# A Nanobody on an Anti-Anti-Sigma Factor: Reading the Interface One Swap at a Time

A tryptophan lying on an exposed strand is the landmark of this site. Apolar residues sit beside it, and arginines stand close by, so a binder has to offer grease and negative charge within a few residues of each other. The target is an anti-anti-sigma factor from Nocardia, one of a family of bacterial proteins that help control transcription by binding anti-sigma factors.

Target, anti-anti-sigma factor: MRAEGLPVHGCAGVRAVVDRDCGGECVVVWVSGEVDLCGASDFAAAIAAAQWPARRSGRMVIDLRTLSLFGAAGLHVLADIQRWCARERVRLWILADGAAVIGPLRATGLDNHLCVVGGTRPRSGG

The binder is a nanobody, a single antibody domain that reaches its target mainly through three loops, CDR1 to CDR3.

Starting nanobody: QVQLVESGGGLVQVGGSLRLSCVVSGSISSKNVMGWYRQAPGKRREMVADIFNDGFKIYAGSVKGRFTISRDNAKKTSYLQMNNVKPEDTGVYYCRLDDSDSYWGQGTQVTVSS

A model of the two together, with the target as the first chain:
Amino acid sequence: MRAEGLPVHGCAGVRAVVDRDCGGECVVVWVSGEVDLCGASDFAAAIAAAQWPARRSGRMVIDLRTLSLFGAAGLHVLADIQRWCARERVRLWILADGAAVIGPLRATGLDNHLCVVGGTRPRSGG
Amino acid sequence: QVQLVESGGGLVQVGGSLRLSCVVSGSISSKNVMGWYRQAPGKRREMVADIFNDGFKIYAGSVKGRFTISRDNAKKTSYLQMNNVKPEDTGVYYCRLDDSDSYWGQGTQVTVSS
Repeated sequence: MRAEGLPVHGCAGVRAVVDRDCGGECVVVWVSGEVDLCGASDFAAAIAAAQWPARRSGRMVIDLRTLSLFGAAGLHVLADIQRWCARERVRLWILADGAAVIGPLRATGLDNHLCVVGGTRPRSGG
Repeated sequence: QVQLVESGGGLVQVGGSLRLSCVVSGSISSKNVMGWYRQAPGKRREMVADIFNDGFKIYAGSVKGRFTISRDNAKKTSYLQMNNVKPEDTGVYYCRLDDSDSYWGQGTQVTVSS
């Protein structure tokens, strides 16, 4: 704990929860809020906490469907975990909804290396 | 042209059960997730359950142990079995299909009465 590490209020919108209660068949990382430059470290920390359980289960699901912002730092975290999962033979799924997440993934081509499910199609009721 | 049609909504008493169905017409990619969402009055639409094409399932914490999602790939149908329903389960339930794009049904009303 650092005395100079006062909470950065711009990062307060990131929440990530590691859920191992899917019958031992996966680990789910639930992520909400904004993953910008300062939120990316919390995102990375949650992914890191999920790696050991995911190696044991063989499957990691990262749920980004409630994110409102997904910046370049978050993309680097995904690229890193993709490479780790490929090396460790962990099946990685990315759940995404809307342009805030899918747009950056497509723009960088990272979606070609990930199992990304979801689209940007406007809701009829929404 | 992909279309989703929900059925099975209605009135159910607290503690009761109800089963929702969603039939998909059109082509579905092999990599896909079928899901159920709900929207209560004055609240945002929220995820309830997902089922992957290989049968793997994810549930929102509020419904774990009470709701069960299943699918019949031959019929292109997903089911949501709602048991031990509570007043907070009231809302419009939407089925959803995610593959390389996302599709929604029109919604079916579930009302839990005491």

Residues are numbered sequentially along each chain as shown, not by an antibody scheme. Structures and outcomes alike are computed, taken from a structure prediction model and its scoring of the interface, and nothing here has been measured.

The landmark is the target's Trp93. In the starting model, the binder's Phe52 (CDR2) packs against it and against the target's Val61 and Leu95. Around that core, binder Asp50 and Asp54 form salt bridges with target arginines, Asp50 with Arg65 and Asp54 with Arg59 and Arg91. On the CDR3 side, binder Arg96 pairs with the target's Asp97, while Asp98 and Asp99 lie along Val117 and Gly118. Each design below changes one or two binder residues in the best design so far, called the reference.

## 1. F52Y

What happens if Phe52, in the middle of CDR2, gains a hydroxyl group and becomes tyrosine? The F52Y design is inferior to the reference by the score, and the reference stays as it is. In the reference, Phe52 packs on the target's Val61, Trp93 and Leu95. With tyrosine, the model no longer settles on a placement it trusts, so there are no new contacts to compare. A likely reason is that the added polar group sits poorly among such apolar neighbors.

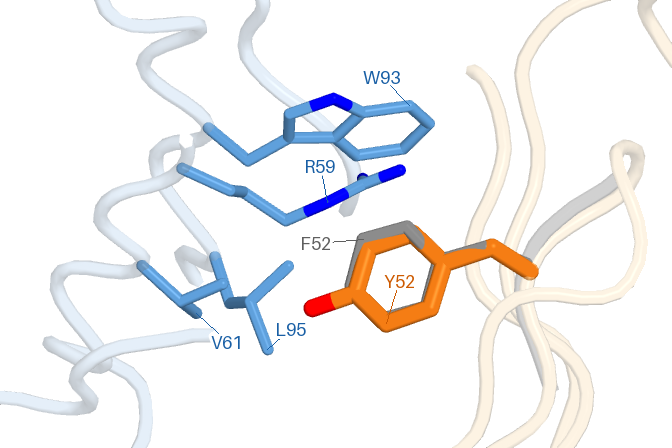
Close-up of F52Y, with the old side chain in gray, the new one in orange and the target's Arg59, Val61, Trp93 and Leu95 in blue. These views use one predicted model apiece and draw its polar contacts as dashes; a bond that most other predictions lack is treated as absent in the text.

## 2. Y103Q

Can glutamine stand in for Tyr103, near the end of CDR3? The Y103Q design is predicted to bind far more weakly, so tyrosine stays. Tyr103 packs on the target's Arg121 in the reference, and the glutamine version gives no reliable placement. Glutamine is smaller and has no aromatic ring, which may be what costs it, though one contact with an arginine seems a thin explanation for so large a drop.

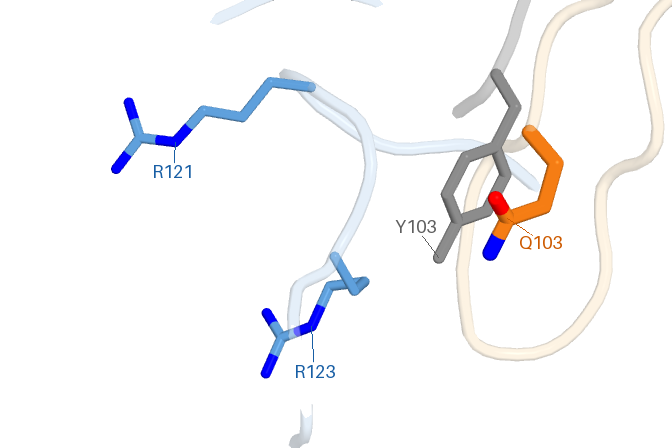
Close-up of Y103Q beside the target's Arg121 and Arg123.

## 3. Y59R

Does an arginine at position 59, at the far end of CDR2, change anything? By the score, the Y59R design is level with the reference, and the swap is not carried forward. Tyr59 has no steady contact with the target, and Arg59 of the binder only grazes the target's Trp30. Elsewhere, binder Asp54 loses its salt bridge with the target's Arg91. The even result probably reflects how little this side chain meets on the target, whichever residue is there.

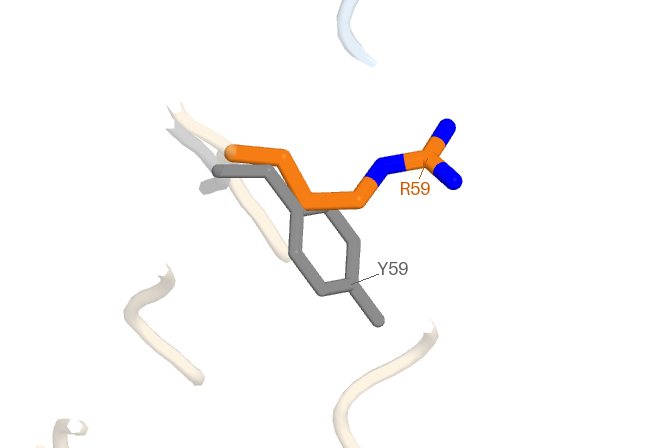
Close-up of Y59R, where no target residue lies close enough to be drawn.

## 4. R96W and S102D

What if CDR3 changes at both ends, with Arg96 becoming tryptophan and Ser102 becoming aspartate? The paired design is disfavored by the calculation, and neither swap is kept. In the reference, Arg96 forms a salt bridge with the target's Asp97, and the Ser102 side chain hydrogen-bonds to the backbone of the target's Gly119. The model has no dependable placement for the new pair. Tryptophan carries no charge to offer Asp97, which may matter, but this design cannot say which swap does the harm.

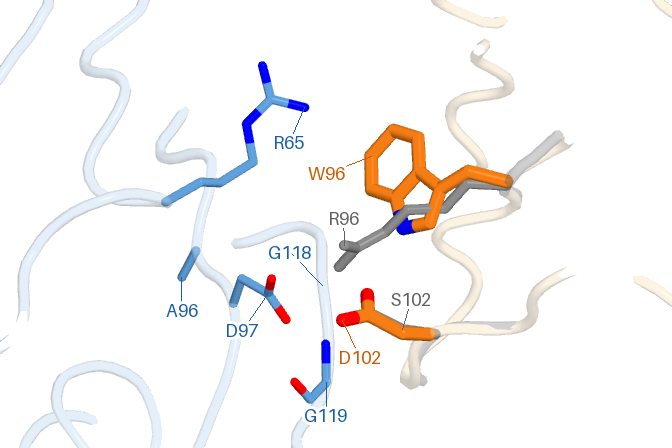
Close-up of R96W and S102D, laid onto the earlier design's pose, with the target's Arg65, Ala96, Asp97, Gly118 and Gly119.

## 5. F52H

Would histidine, a smaller and more polar ring, serve at position 52? The F52H design is far inferior by the score, and phenylalanine remains. The contacts at stake are again those with the target's Val61, Trp93 and Leu95, and with histidine the complex is no longer placed with confidence. Histidine is aromatic too, so a ring alone appears not to be enough. The likelier requirement is a ring without polar atoms.

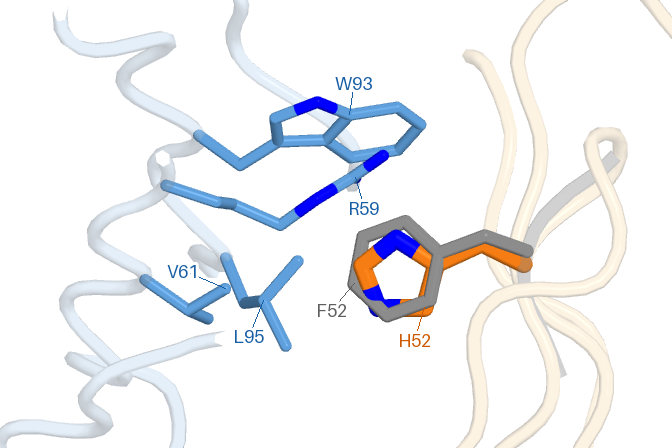
Close-up of F52H with the target's Arg59, Val61, Trp93 and Leu95.

## 6. D98L

What does CDR3 gain or lose when Asp98, a charged residue, becomes the greasy leucine? The D98L design is predicted to bind more tightly than the reference, and Leu98 is carried forward. Both side chains pack on the target's Val117 and Gly118, so the partners are unchanged. What differs is the chemistry, since an apolar leucine should suit a valine better than a charged aspartate does. The gain comes even though binder Ser102 loses its hydrogen bond to the backbone of the target's Gly119.

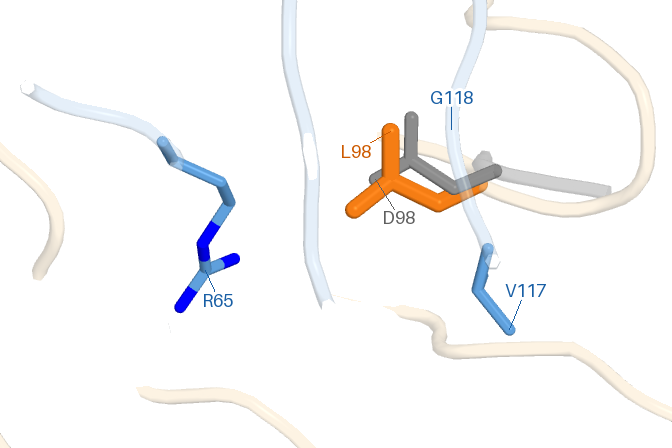
Close-up of D98L with the target's Arg65, Val117 and Gly118.

## 7. L98P

With Leu98 now in the reference, could proline, also apolar, do the same job? The calculation strongly disfavors the L98P design, and leucine stays. Pro98 still packs on the target's Val117 and Gly118. The changes are elsewhere: binder Lys31 loses the target's Cys115, Phe52 loses Val61, and Ile58 trades Val28 for Val61, which Phe56 also reaches. These shifts don't clearly account for so large a fall. Proline's smaller side chain may fill the spot less well, but that is only a guess.

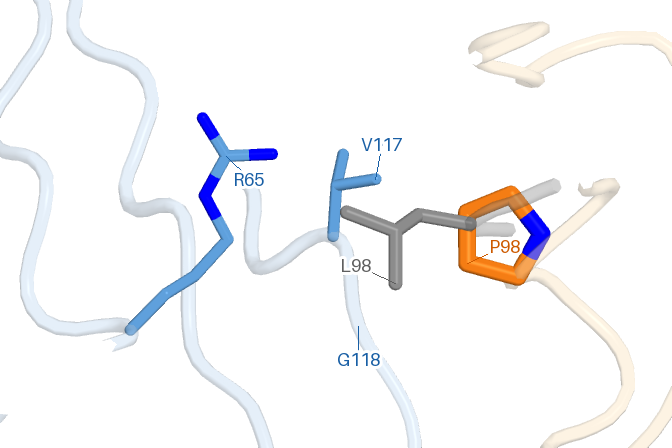
Close-up of L98P with the target's Arg65, Val117 and Gly118.

## 8. I58R

Can Ile58, late in CDR2, be replaced by a long, positively charged arginine? The I58R design is predicted to bind far more weakly, and isoleucine is retained. Ile58 packs on the target's Val28 and Trp30, and Arg58 keeps both contacts while adding a salt bridge with the target's Asp63. New contacts appear elsewhere too, including one between binder Lys64 and the target's Asp21. But the new arginine also lies close to the target's Arg65, a like charge. That repulsion, along with placing a charge against apolar residues, probably outweighs the gains.

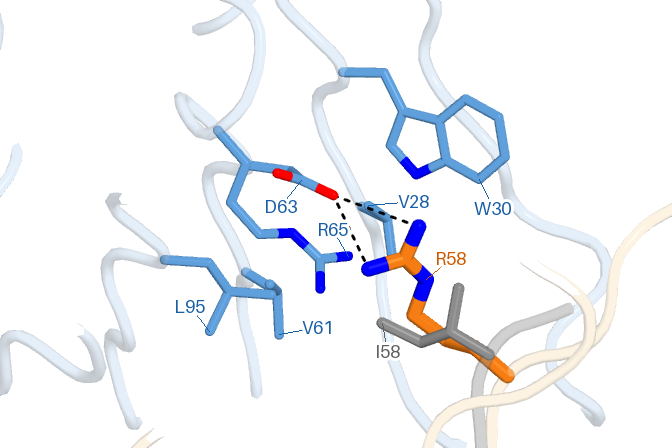
Close-up of I58R with the target's Val28, Trp30, Val61, Asp63, Arg65 and Leu95.

## 9. F56Y

Does a hydroxyl group help at position 56, on the outer part of CDR2? The F56Y design comes out inferior by the score, so phenylalanine holds its place. Phe56 packs on the target's Cys22, Glu25, Cys26 and Arg59. Tyr56 keeps all but Cys22, and its side chain gains hydrogen bonds to the backbone of Glu25 and Cys26. On paper that looks like a fair trade. The prediction suggests that the new bonds don't repay the cost of a more polar side chain here.

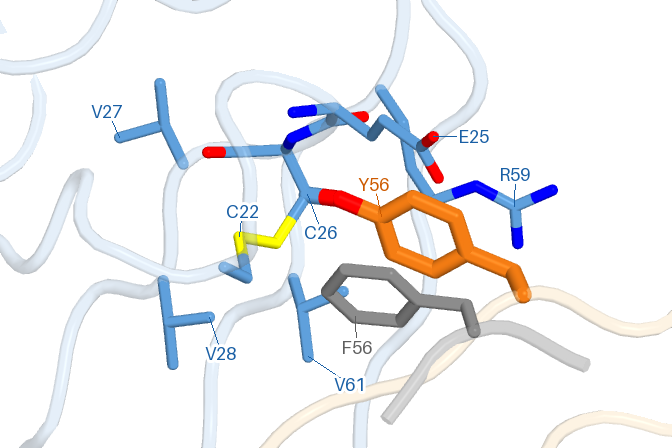
Close-up of F56Y with the target's Cys22, Glu25, Cys26, Val27, Val28, Arg59 and Val61.

## 10. D99G

What if Asp99, in the middle of CDR3, loses its side chain altogether? The D99G design is favored by the calculation, and Gly99 joins Leu98 in the reference. The key contact here is a hydrogen bond between the binder's backbone and that of the target's Gly118, and it survives the swap. The aspartate side chain therefore seems to have been dispensable, and its bulk or charge may even have been a burden. Binder Lys64 also gains a salt bridge with the target's Asp21, and Leu98 now packs on Arg65.

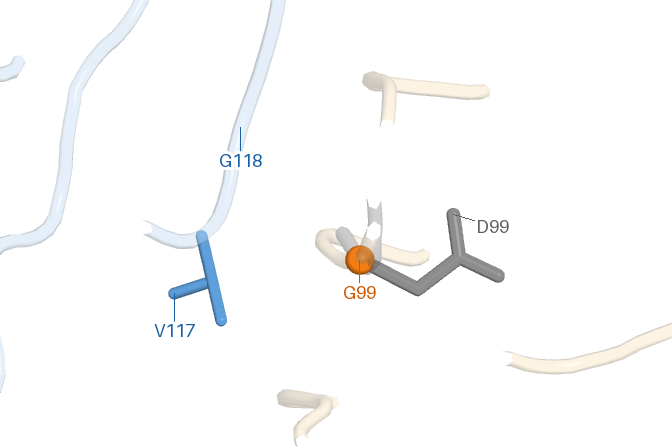
Close-up of D99G with the target's Val117 and Gly118.

## 11. K31I and G99S

How does the reference respond when Lys31 in CDR1 becomes isoleucine and Gly99 becomes serine? The double swap is far inferior by the score, and both are dropped. Lys31 packs on the target's Trp93 and Cys115, while Ile31 keeps only Trp93. Ser99 preserves the backbone hydrogen bond with the target's Gly118, and binder Val33 gains a contact with Val117. Isoleucine is shorter than lysine and uncharged, which may contribute, but the two swaps came together and the blame can't be divided.

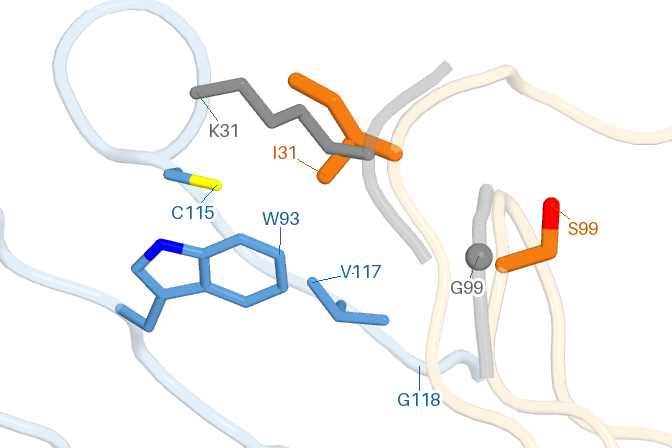
Close-up of K31I and G99S with the target's Trp93, Cys115, Val117 and Gly118.

## 12. Y103D

Position 103 returns: what does an aspartate do there? The Y103D design is predicted to bind more weakly, and Tyr103 stays. In the current reference neither residue has a steady contact with the target, so the local picture doesn't explain the result. Other positions do shift. Binder Lys31 loses Cys115 and Phe52 loses Val61, while Val33 gains Val117 and binder Arg96 moves away from the like charge of the target's Arg65. Losing an aromatic ring is common to both swaps tried here, and may be the shared cost.

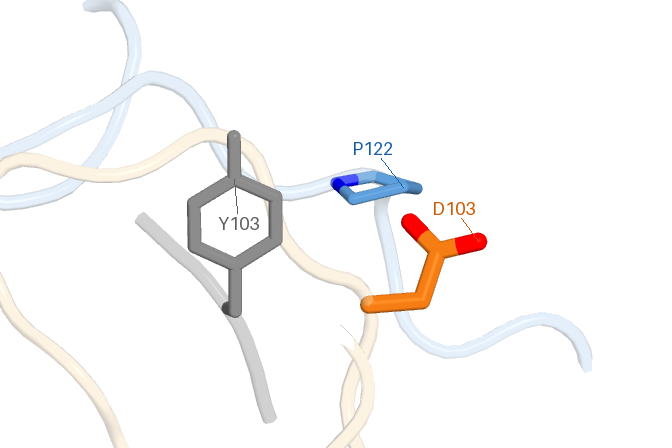
Close-up of Y103D, the old binder laid onto the new pose, with the target's Pro122.

## 13. D54E and F56L

What happens when CDR2 gets a longer acid at position 54 and a leucine in place of Phe56? This paired design is superior to the reference by the score, and both swaps are carried forward. Asp54 forms a salt bridge with the target's Arg59, whereas Glu54 forms one with Arg91 and also packs on Trp93. Leu56 gives up Cys22, keeps Glu25, Cys26 and Arg59, and adds Trp93. The extra length of glutamate may help it reach both partners. How much each swap contributes is unknown.

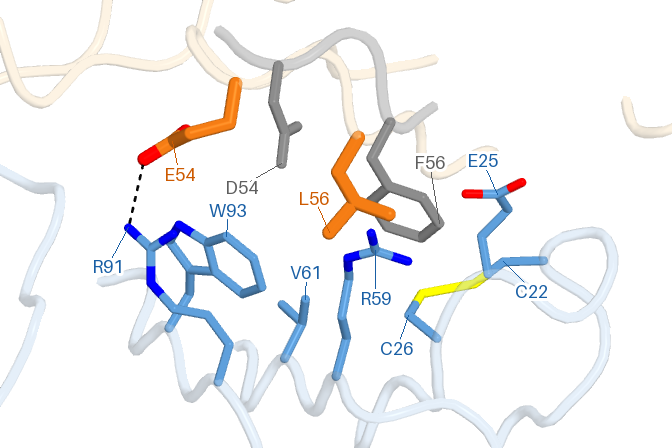
Close-up of F56L and D54E with the target's Cys22, Glu25, Cys26, Arg59, Val61, Arg91 and Trp93.

## 14. K31F

Would an aromatic residue at position 31 in CDR1 do better than lysine? The calculation disfavors the K31F design, and lysine is kept. In the current reference, Lys31 packs on the target's Cys115 and Val116, and its side chain hydrogen-bonds to the backbone of Val116. Phe31 retains only the packing on Cys115. Phenylalanine has no polar group with which to replace that hydrogen bond, which is the likeliest reason for the loss.

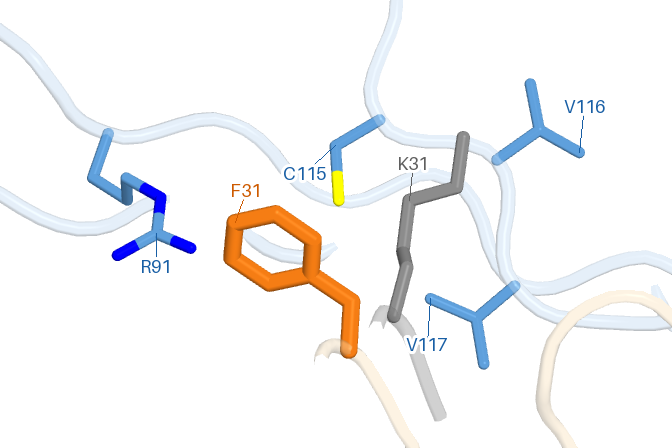
Close-up of K31F with the target's Arg91, Cys115, Val116 and Val117.

## 15. D50N and S100D

Can the negative charge move, with Asp50 in CDR2 becoming asparagine and Ser100 in CDR3 becoming aspartate? The design is predicted to bind far more weakly, and neither swap is adopted. Asp50 forms a salt bridge with the target's Arg65, but the uncharged Asn50 can't, and it merely brushes Cys22. The nanobody also docks differently. Asp100 now packs on the target's Trp30 and hydrogen-bonds to Ser32, and its backbone bonds to Arg15. Losing the charge at position 50 may loosen the original arrangement, though the pair leaves this unproven.

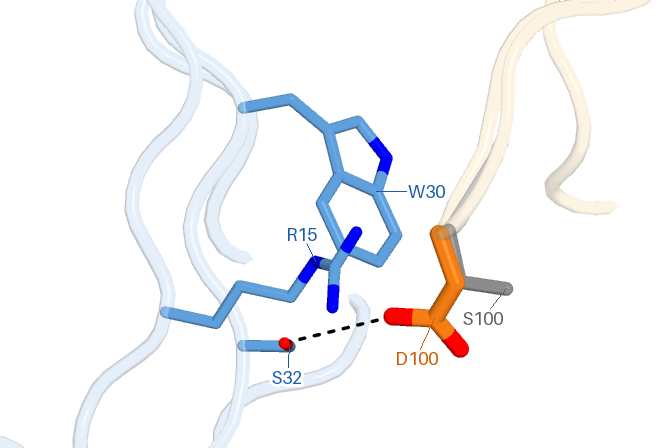
Close-up of S100D, the old binder laid onto the new pose, with the target's Arg15, Trp30 and Ser32.

## 16. F52L and L98K

What if Phe52 becomes leucine while Leu98 becomes lysine? The combination is far inferior by the score, and the reference is unchanged. Phe52 packs on the target's Val61, Trp93 and Leu95, and Leu98 packs on Val117 and Gly118. The model can't place the double variant reliably. One swap removes an aromatic ring and the other sets a charge against a valine, so either could be costly, and this design doesn't separate them.

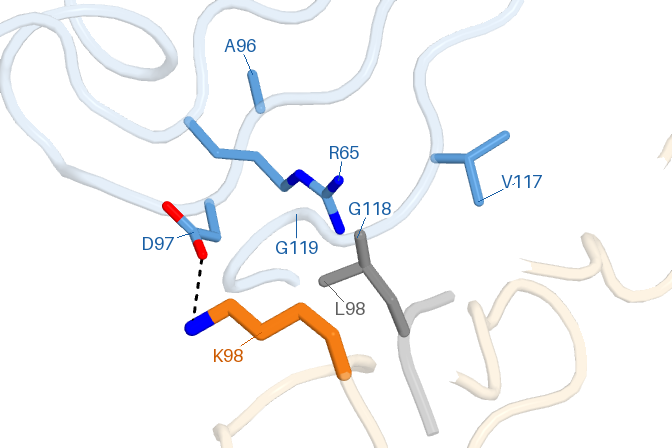
Close-up of L98K with the target's Arg65, Ala96, Asp97, Val117, Gly118 and Gly119.

## 17. E54M

Is it the length of Glu54 that matters, or its charge? Methionine, also long but neutral, puts that to the test, and the E54M design is disfavored by the calculation. Glutamate stays. Met54 still packs on the target's Trp93 but loses the salt bridge with Arg91. Binder Asp101 picks up a contact with the target's Arg121, which is evidently not enough to compensate. The simplest inference is that the negative charge itself is worth having beside these arginines.

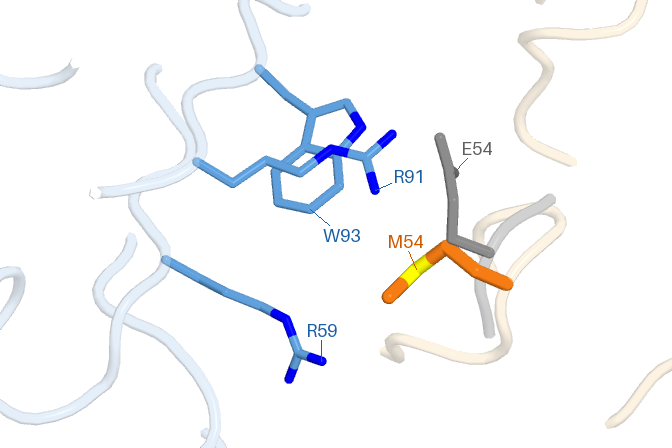
Close-up of E54M with the target's Arg59, Arg91 and Trp93.

## 18. R96Y

What does tyrosine do at position 96, at the start of CDR3, when it is the only swap? The R96Y design is predicted to bind more weakly, and arginine remains. Arg96 forms a salt bridge with the target's Asp97, despite lying near the like charge of Arg65. Tyr96 hydrogen-bonds to Arg65 instead, while binder Tyr37 loses its own bond to that residue. Binder Leu98 and Ser102 both gain contacts with Asp97. The lost charge pairing probably counts for more than these gains.

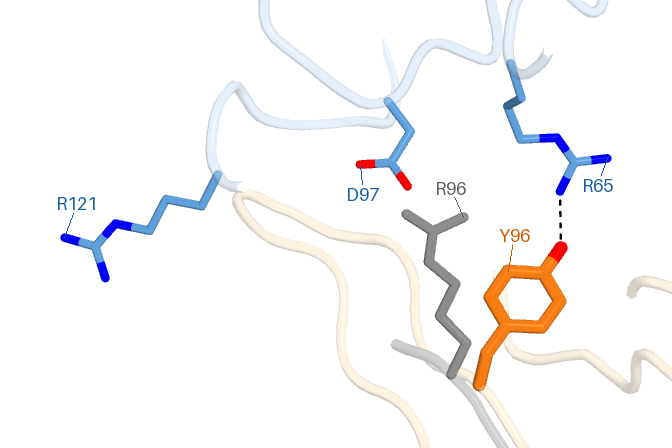
Close-up of R96Y with the target's Arg65, Asp97 and Arg121.

## 19. F52V

Could a small, purely apolar valine satisfy the spot held by Phe52? The F52V design is far inferior by the score, and it too is set aside. The contacts with the target's Val61, Trp93 and Leu95 have no trustworthy counterpart in the new model. Valine is as greasy as the site could ask, so polarity can't be the fault here. Its small size and lack of a ring are the likelier causes.

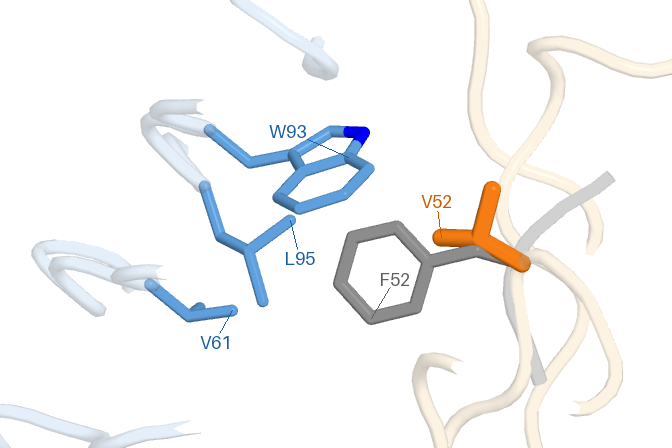
Close-up of F52V, laid onto the earlier design's pose, with the target's Val61, Trp93 and Leu95.

## The best design

The best design overall is the reference that emerged from design 13. It carries four swaps from the start, D54E, F56L, D98L and D99G, and is predicted to bind far more tightly than the starting nanobody.

Final nanobody: QVQLVESGGGLVQVGGSLRLSCVVSGSISSKNVMGWYRQAPGKRREMVADIFNEGLKIYAGSVKGRFTISRDNAKKTSYLQMNNVKPEDTGVYYCRLLGSDSYWGQGTQVTVSS

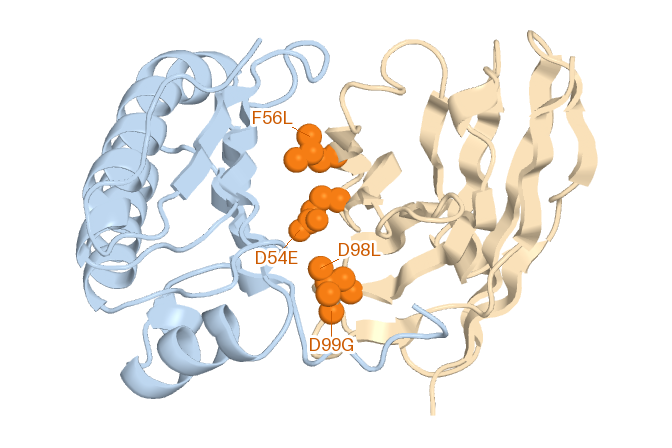
The whole final complex, with the target in pale blue, the binder in pale orange and the side chains that differ from the start as orange spheres.

## What this target wants from a binder

The predictions favor a large, apolar aromatic residue at binder position 52, against the target's Val61, Trp93 and Leu95. Tyrosine, histidine and valine each lose there on their own, and leucine loses in a pair. Nearby, position 58 favors an apolar side chain against Val28 and Trp30, and an arginine there is costly.

Around that core, charge should answer charge. An acid at position 54 suits the target's Arg59 and Arg91, as the methionine swap shows. Glutamate may be better than aspartate, but it arrived together with F56L. Position 56 seems to prefer an apolar side chain, since tyrosine loses, though leucine's own share of the gain is unknown. Asp50 pairs with Arg65 and looks worth keeping, on evidence from a double swap. Arg96 suits Asp97, and tyrosine is a poor substitute.

In CDR3, position 98 favors leucine over aspartate against Val117, and proline is a poor choice despite being apolar. Position 99 favors glycine over aspartate, with its backbone bonded to Gly118. Lysine at position 31 is preferred to phenylalanine, probably for its hydrogen bond to the backbone of Val116. Tyr103 is best left alone, even though its contacts don't fully say why, while position 59 seems indifferent to the one swap tried.

What to avoid follows from this: polar groups in the pocket around Trp93, positive charge close to Arg65 without a firm acidic partner, and the loss of an acid that faces an arginine. New contacts alone are a weak guide, because several designs gain hydrogen bonds or salt bridges and still score worse. All of this is what the predictions favor, and only an experiment can show whether any of these nanobodies binds.